Nanobody mutations at the sheet face of a BLUF domain

The target is a BLUF domain-containing protein from Polynucleobacter, and the binder is a 125-residue nanobody. The site lies mostly on the target's β-strands, where a hydrophobic surface is bordered by polar and charged residues. Nothing here has been tested at the bench: the structures and all effects on binding are a model's predictions.

Target sequence: MYQLIYVSSAVMNFARPEFMELALHTGARNVKFGITGMLVFKDGSFMQVLEGNEEIIKTLYAKIEVDPRHTLVSVIHEGEISMREYGSWAMTYFNHDTEQYDHIAYPTQVL

Starting nanobody: QVQLQESGGGLVQAGGSLRLSCTTSGFTLDDYTLSWFRQAPGEEREFVGAIIVFFDFTYYADSVKGRFTISRDNAKNTFYLQMNSLKTEDTAVYYCAARELGGGGFRLPENYDYWGQGTQVTVSS

Backbone model:
């Protein structure tokens, strides 16, 4: 089991509708490839935790690193873990109106 | 000028609890990863845990997960290590450290720019 955590800066403003669209596409892909973790968005910055098969995670990160929707991509942790820390894939968005994170849950299995 | 200073170390019996403090100055906490490391005599510095302040995200070494908790108080420019269910193997000098968000893995001591002087924690049986 492999875990990778990165941070990055969004190149566009992600209002709630744009974040929801990103969340739907990301969630479906991650469930299909057995990836758990989360994506957090706050004030123009992303943080993502990816857990899964090492080769799949590294291949996905290579695509994420060059994605034009963000820049300044930096890995802040990676390595083997004995077990998953996340049971599914989740997306969170910091809501300034409530000063809390809005959580978007996804099914753990699509098939 | 960035400065960090630990306090709250001491002697405690196994099974006990202790809270360490790290007082910071000279930077905005939200821009930093704040971490605790420890070093026993004759050993290398070992990662204990980190907080990515901007995201309120905490990460812990497996050896302390479930027993130690990192928290912060922005008004006091201080972050804490709450240590519960202490074991004799937790005996070490504990250091707080800070680095800017990004710039490599947060578990590696060499990626940190700023360090406190350390505080001794001794857990007796």
């Amino acid at each position: 089991m492999y875990q990778l955590i990165y941070v990055s800066s969004a190149v566009m403003n992600f209002a709630r509708p744009e974040f929801m669209e990103l969340a739907l596409h990301t969630g479906a892909r991650n469930v299909k490839f057995g990836i758990t973790g989360m994506l957090v968005f706050k004030d123009g910055s992303f943080m993502q935790v990816l857990e899964g098969n090492e080769e799949i995670i590294k291949t996905l990160y290579a695509k994420i690193e060059v994605d034009p929707r963000h820049t300044l991509v930096s890995v802040i942790h990676e390595g083997e873990i004995s077990m998953r820390e996340y049971g599914s894939w989740a997306m969170t968005y910091f809501n300034h109106d409530t000063e809390q994170y809005d959580h978007i849950a996804y099914p753990t299995q699509v098939l | 000028q960035v400065q960090l200073q630990e306090s709250g170390g001491g002697l405690v019996q196994a099974g006990g609890s202790l809270r360490l403090s790290c007082t910071t100055s000279g930077f905005t906490l939200d821009d930093y990863t704040l971490s605790w490391f420890r070093q026993a005599p004759g050993e290398e510095r070992e990662f204990v845990g980190a907080i990515i302040v901007f995201f309120d995200f905490t990460y812990y070494a497996d050896s302390v997960k479930g027993r130690f908790t990192i928290s912060r108080d922005n008004a006091k420019n201080t972050f804490y290590l709450q240590m519960n269910s202490l074991k004799t193997e937790d005996t070490a000098v504990y250091y707080c450290a800070a680095r800017e968000l990004g710039g490599g893995g947060f578990r590696l001591p060499e990626n940190y720019d700023y360090w406190g002087q350390g505080t001794q924690v001794t857990v007796s049986s």

Numbering runs sequentially along each chain and follows no antibody scheme. In the starting complex, CDR2 lies across the sheet, reaching from target Lys42 and Ser45 over Met47 to Ile5. CDR3 follows the strand carrying target Ser74 to His77, and framework Lys65 forms a salt bridge with target Glu85. Each mutant is built on and compared with the best design so far, called the working design.

1. The first mutation is p.Phe54Arg in CDR2, where the phenylalanine rests against target Lys42 and Ser45 and hydrogen-bonds to Lys42 through its backbone. It is predicted to be beneficial, and the mutant becomes the working design. Arginine keeps the Lys42 contacts and adds hydrogen bonds to target Ser45 and the backbone of Asp43. A long, positively charged donor probably suits this polar turn better than a hydrocarbon ring, even though binder Asp30 now sits near the like charge of Asp43.

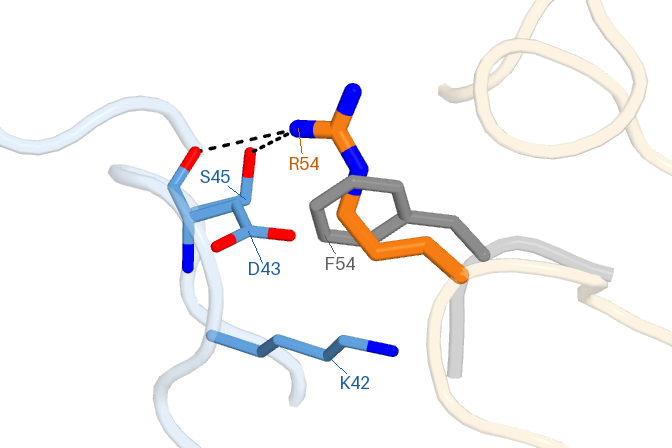
The p.Phe54Arg site, with the old side chain in gray, the new one in orange, and target Lys42, Asp43 and Ser45 in blue. In every panel, a dashed line is a polar contact in that particular model; the text counts only contacts that most of the models share.

2. In CDR3, p.Gly102Asn replaces a glycine whose backbone hydrogen-bonds to target Ser74. The mutant scores above the working design and takes its place. Asparagine makes the same backbone bond and nothing new, so the contacts do not explain the gain. A less flexible loop is one possibility.

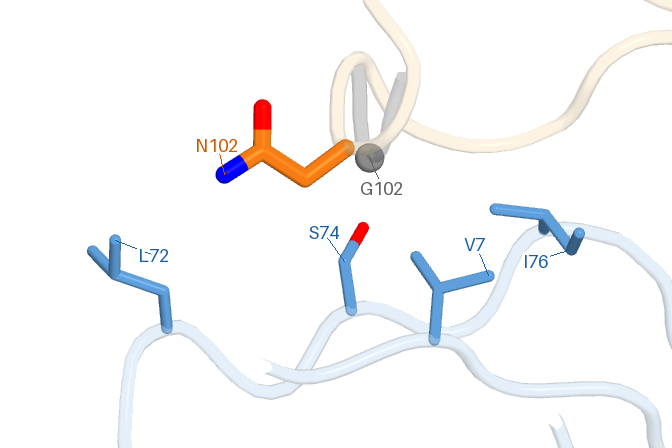
The p.Gly102Asn site with target Val7, Leu72, Ser74 and Ile76.

3. The mutation p.Asp56Glu lengthens an acidic CDR2 residue that has no persistent contact with the target. It is predicted to be neutral, and Asp56 stays. Glutamate finds no partner either, and with the charge conserved, the target presumably sees little difference.

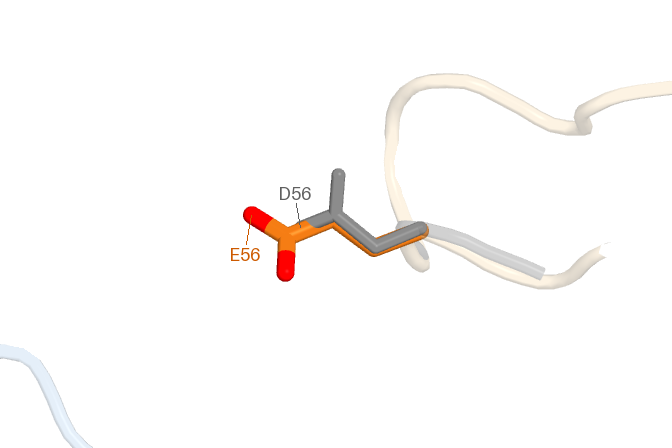
The p.Asp56Glu site, with no target residue near enough to draw.

4. With p.Phe55Tyr, a hydroxyl is added to the CDR2 ring that nestles among target Val40, Lys42, Ser45, Phe46 and Met47. This is predicted to impair binding severely, so Phe55 is retained. Tyrosine touches the same residues and gains a hydrogen bond to the backbone of Phe46, but binder Arg54 loses its bonds to target Asp43 and Ser45. Accommodating the hydroxyl may shift the loop, and stripping water from it may cost more than the new bond returns.

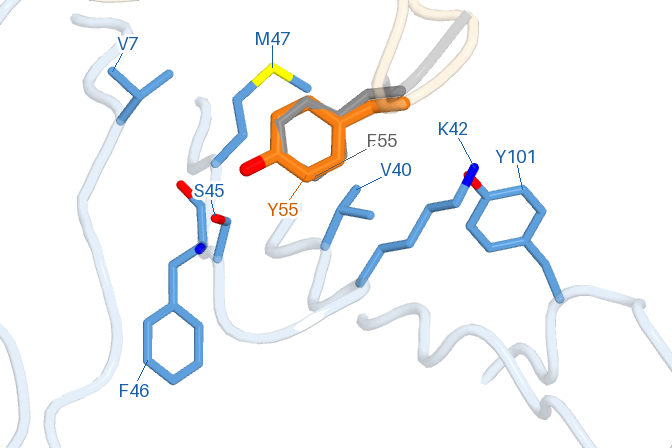
The p.Phe55Tyr site among target Val40, Lys42, Ser45, Phe46 and Met47.

5. The double mutant p.Phe55Arg/p.Gly104Ala puts a charged chain in place of that same ring and adds a methyl to a CDR3 glycine that grazes target Ser74, Val75 and Ile76. It scores far below the working design and is dropped. The model gives no reliable placement from which to read new contacts. Burying a charge beside target Val40 and Met47, close to Lys42, is a plausible cause, although the two mutations are not separated here.

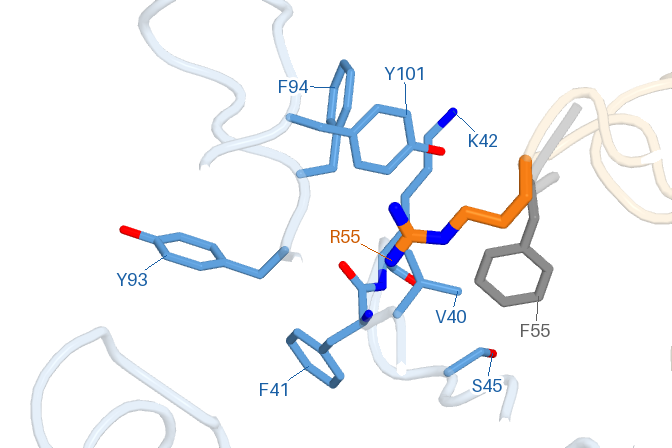
The p.Phe55Arg mutation laid onto the earlier design's pose, with target Val40, Phe41, Lys42, Ser45 and Tyr101.

6. The reversion p.Arg54Phe, now in the presence of Asn102, removes the arginine that engages target Lys42, Asp43 and Ser45. It is predicted to be deleterious, and Arg54 stays. The ring again lies against Lys42 and Ser45, without the hydrogen bonds to Ser45 and the Asp43 backbone. Elsewhere, binder Phe55 and Tyr59 gain hydrogen bonds to target Tyr101 and Gln3, respectively, while the close approach of binder Asp30 to target Asp43 gives way to one of binder Asp62 to target Glu85. The result agrees with the first mutant and suggests that arginine's polar contacts matter.

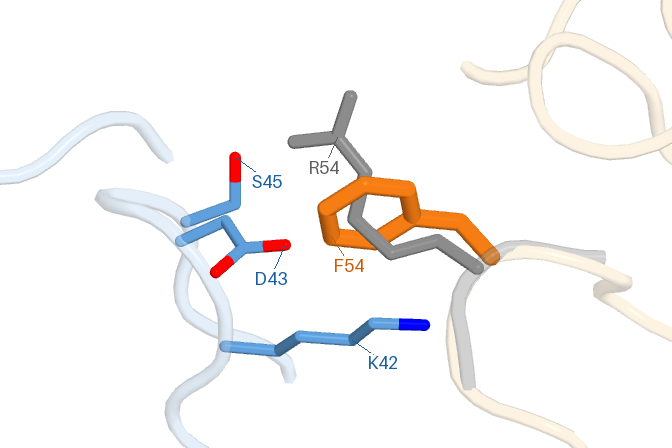
The p.Arg54Phe site beside target Lys42, Asp43 and Ser45.

7. The mutation p.Asn102Ser shortens the CDR3 residue whose backbone bonds to target Ser74. It scores about level with the working design, which keeps Asn102. Serine only brushes target Val7 and Ser74, so that backbone bond does not seem to contribute much by itself.

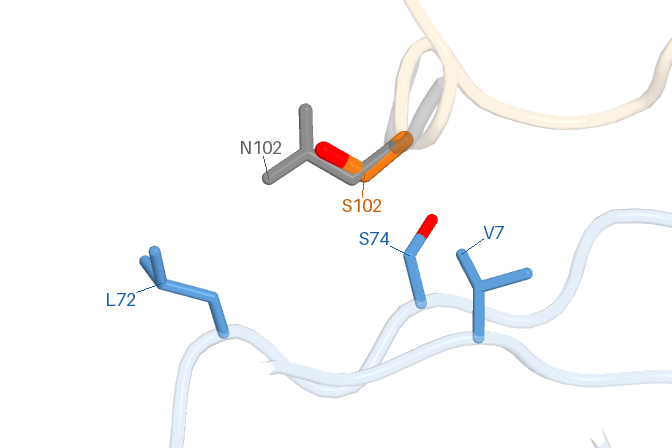
The p.Asn102Ser site with target Val7, Leu72 and Ser74.

8. In p.Arg54Tyr/p.Asn102Met, both the arginine at the target's Lys42 to Ser45 turn and the asparagine at target Ser74 are replaced. The pair is predicted to be very harmful, and neither is kept. Tyr54 lies against Lys42 and Ser45 but hydrogen-bonds only to Lys42, while Met102 trades the backbone bond for packing against target Val7, Leu72 and Ser74. Binder Tyr59 gains a bond to target Gln3, and binder Asp30 is no longer near target Asp43. Losing arginine's bonds may be the main cost, but this mutant alone cannot apportion it.

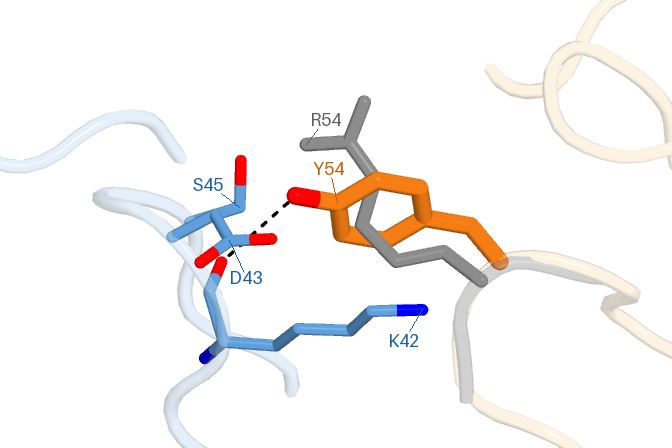
The p.Arg54Tyr site with target Lys42, Asp43 and Ser45.

9. The mutation p.Gly105Trp puts the largest side chain on a CDR3 position that only skims target Val75 and Ile76. It is predicted to be harmless but no real help, so Gly105 remains. The indole lies against target Val75, Ile76 and Glu78. There is evidently room here, and the added contact may be offset by the cost of fitting a rigid, bulky group into a glycine-rich loop.

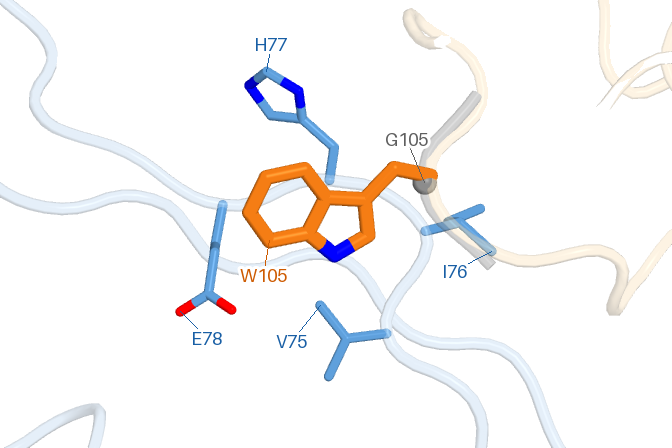
The p.Gly105Trp site along target Val75, Ile76, His77 and Glu78.

10. Two CDR2 residues change in p.Ile52Trp/p.Phe57Met. Ile52 is in marginal contact with target Met47 and Ile76, and Phe57 covers target Ile5, Met47 and Val49. The mutant is predicted to be strongly deleterious and is set aside. Its binding geometry is too uncertain to assign contacts. Tryptophan may crowd the middle of the interface, or methionine may cover the hydrophobic patch less well than a flat ring.

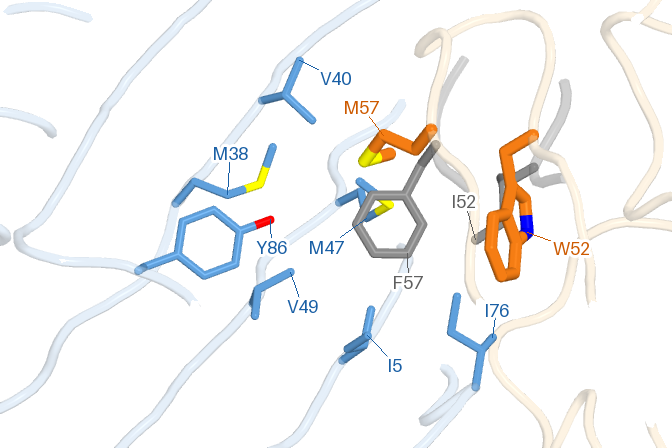
The p.Ile52Trp/p.Phe57Met pair laid onto the earlier design's pose, with target Ile5, Met38, Met47, Val49 and Ile76.

11. At the same positions, p.Ile52Thr/p.Phe57Val puts smaller, β-branched residues over target Ile5, Met47, Val49 and Ile76. It too scores far below the working design, leaving Ile52 and Phe57 in place. Again the model cannot settle on a complex. Both double mutants remove the Phe57 ring, which makes lost hydrophobic coverage an economical explanation, but both also alter Ile52, so neither position can be singled out.

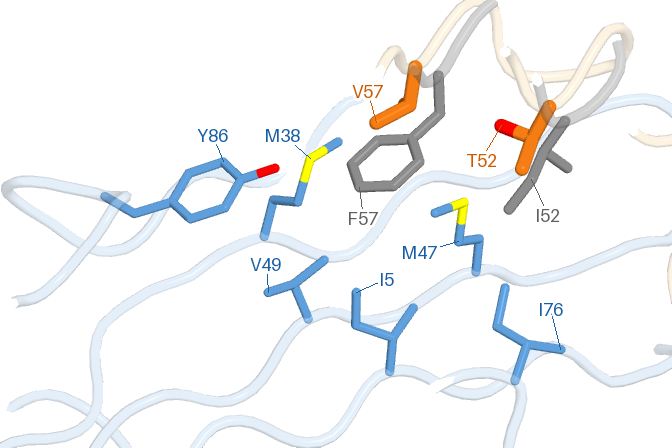
The p.Ile52Thr/p.Phe57Val sites with target Ile5, Met38, Met47, Val49 and Ile76.

12. The mutant p.Phe55Trp/p.Gly104Leu enlarges both the ring held among target Val40, Lys42 and Ser45 to Met47 and the glycine that skirts target Ser74 to Ile76. It is predicted to impair binding greatly and is not carried forward. No trustworthy arrangement of the two proteins emerges. If the Phe55 pocket has trouble with an extra hydroxyl, an indole may well be too large, though leucine could also disturb a CDR3 conformation that needs glycine.

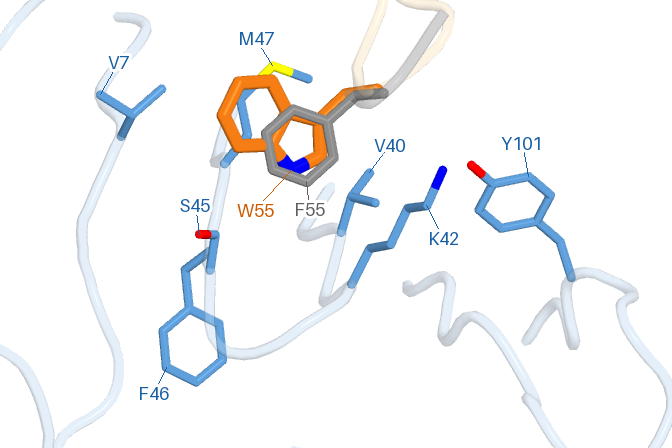
The p.Phe55Trp site among target Val40, Lys42, Ser45, Phe46 and Met47.

13. Here p.Arg54Tyr is made alone, replacing the arginine that bonds to target Lys42, Asp43 and Ser45. The mutant scores far below the working design, and Arg54 is kept. Tyrosine again bonds only to Lys42, with the same changes at binder Tyr59 and Asp30 as in mutant 8, and binder Phe55 also loses its packing against Lys42. This mutation is therefore enough to produce a loss like that of mutant 8. Neither aromatic residue reproduces arginine's bonds, and the disturbance of Phe55 might be part of why tyrosine fares worse than phenylalanine.

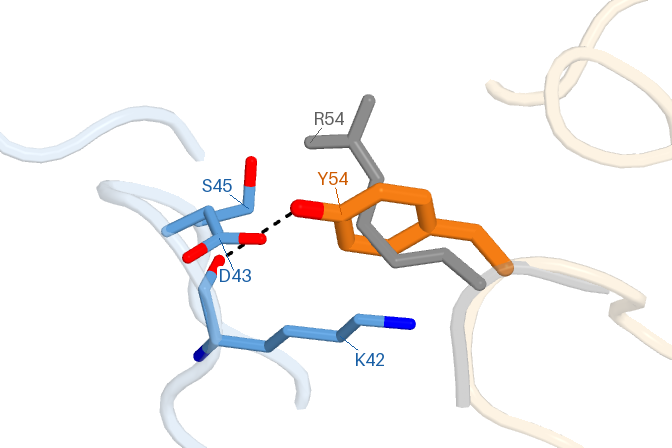
The single p.Arg54Tyr mutation beside target Lys42, Asp43 and Ser45.

14. In CDR1, p.Asp30Gly removes the carboxylate that lies near target Asp43. The change is predicted to be neutral, and Asp30 stays. Glycine makes no lasting contact with the target. The like charges are probably screened by solvent, leaving little repulsion to relieve.

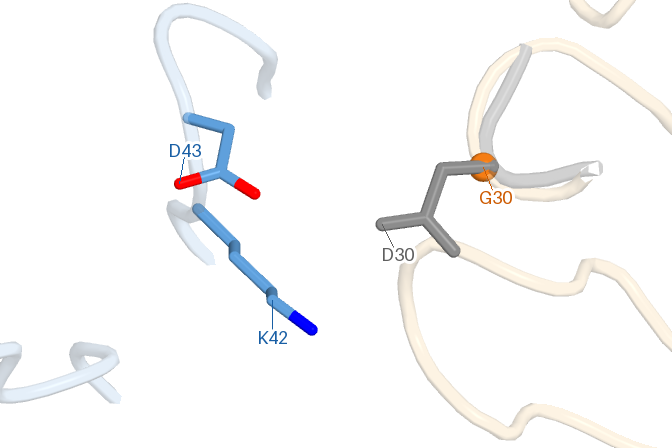
The p.Asp30Gly site with target Lys42 and Asp43.

15. The mutation p.Phe55Leu substitutes a smaller aliphatic group for the ring that contacts target Val40, Lys42, Ser45, Phe46 and Met47. It is predicted to be highly harmful and is discarded. The model no longer places the nanobody with any certainty. Since this is a single mutation, hydrophobicity alone appears insufficient at position 55, and the pocket probably needs the size and flatness of a phenyl ring.

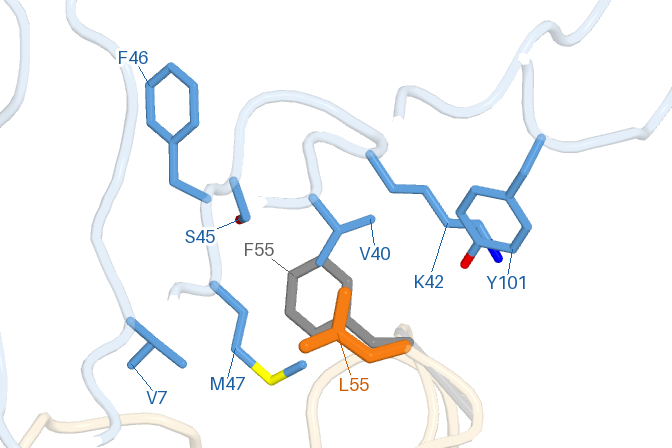
The p.Phe55Leu mutation laid onto the earlier design's pose, with target Val40, Lys42, Ser45, Phe46 and Met47.

16. In CDR3, p.Asn102Phe/p.Gly105Leu replaces the asparagine whose backbone bonds to target Ser74 and the glycine that lightly touches target Val75 and Ile76. The pair is predicted to improve binding, and both mutations enter the working design. Phe102 gives up the Ser74 bond and settles against target Val7, Ser8, Ser9 and Leu72, while Leu105 lies along target Val75, Ile76 and His77. Burial of more nonpolar surface is the likely reason. Neither mutation is tested alone, and the neutral tryptophan at 105 shows that added contact there need not pay.

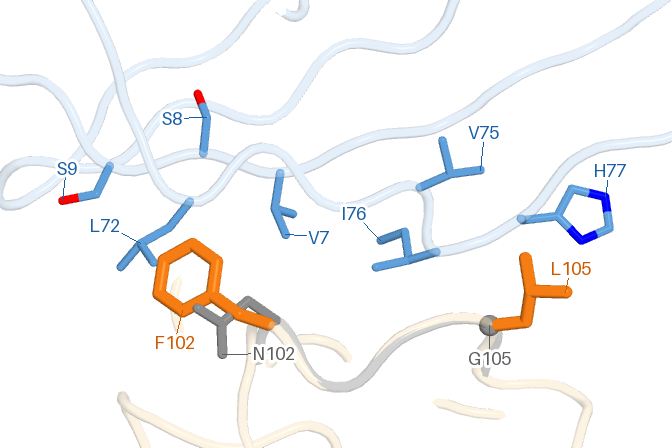
The p.Asn102Phe/p.Gly105Leu sites with target Val7, Ser8, Ser9, Leu72, Val75, Ile76 and His77.

17. The mutant p.Phe57Tyr/p.Phe102Gly adds a hydroxyl to the ring over target Ile5, Met47 and Val49 and removes the ring on target Val7, Ser8, Ser9 and Leu72. It scores below the working design and is not adopted. Tyr57 keeps the same neighbours, whereas Gly102 loses the packing and regains the backbone bond to target Ser74. That lost packing is the most visible explanation, but a hydroxyl on the hydrophobic patch could also contribute.

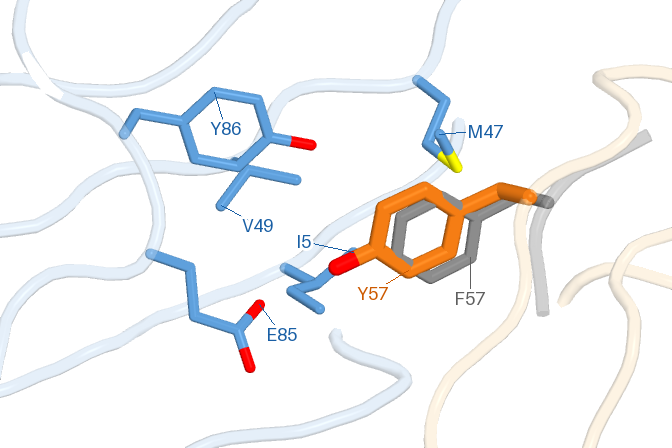
The p.Phe57Tyr site with target Ile5, Met47, Val49, Glu85 and Tyr86.

The best design overall is mutant 16, which differs from the start by p.Phe54Arg/p.Gly102Phe/p.Gly105Leu. It scores far above the starting nanobody, and its interface is modelled with confidence.

Final nanobody: QVQLQESGGGLVQAGGSLRLSCTTSGFTLDDYTLSWFRQAPGEEREFVGAIIVRFDFTYYADSVKGRFTISRDNAKNTFYLQMNSLKTEDTAVYYCAARELFGGLFRLPENYDYWGQGTQVTVSS

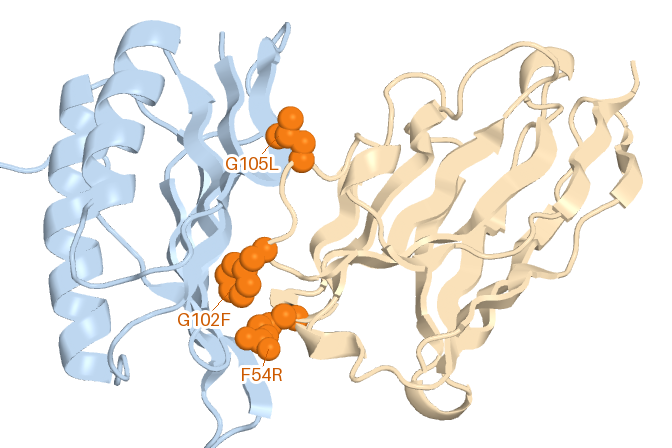
The whole final complex, with the target in pale blue, the binder in pale orange, and the side chains that differ from the start as orange spheres.

Against this target, the predictions favor an aromatic core in CDR2 with a polar residue at its edge. Binder position 55 is best served by phenylalanine, seated among target Val40, Lys42, Ser45, Phe46 and Met47. Position 54 favors arginine, which can hydrogen-bond to the turn around target Asp43. Binder Phe57, over target Ile5, Met47 and Val49, is best kept together with Ile52, although their separate contributions are unresolved.

In CDR3, the predictions favor phenylalanine at 102 combined with leucine at 105, extending hydrophobic coverage toward target Val7, Leu72 and Val75. The modelled interface also includes contacts never probed by mutation: binder Phe106 pairs backbones with target Ile76, binder Tyr59 and Arg107 meet target His77, binder Leu101 touches target Val7, and binder Lys65 bridges to target Glu85. Little is expected from lengthening binder Asp56 or removing the charge of Asp30. The changes to avoid, by these predictions, are phenylalanine and especially tyrosine at 54, a more polar or smaller side chain at 55, and joint replacement of Ile52 and Phe57.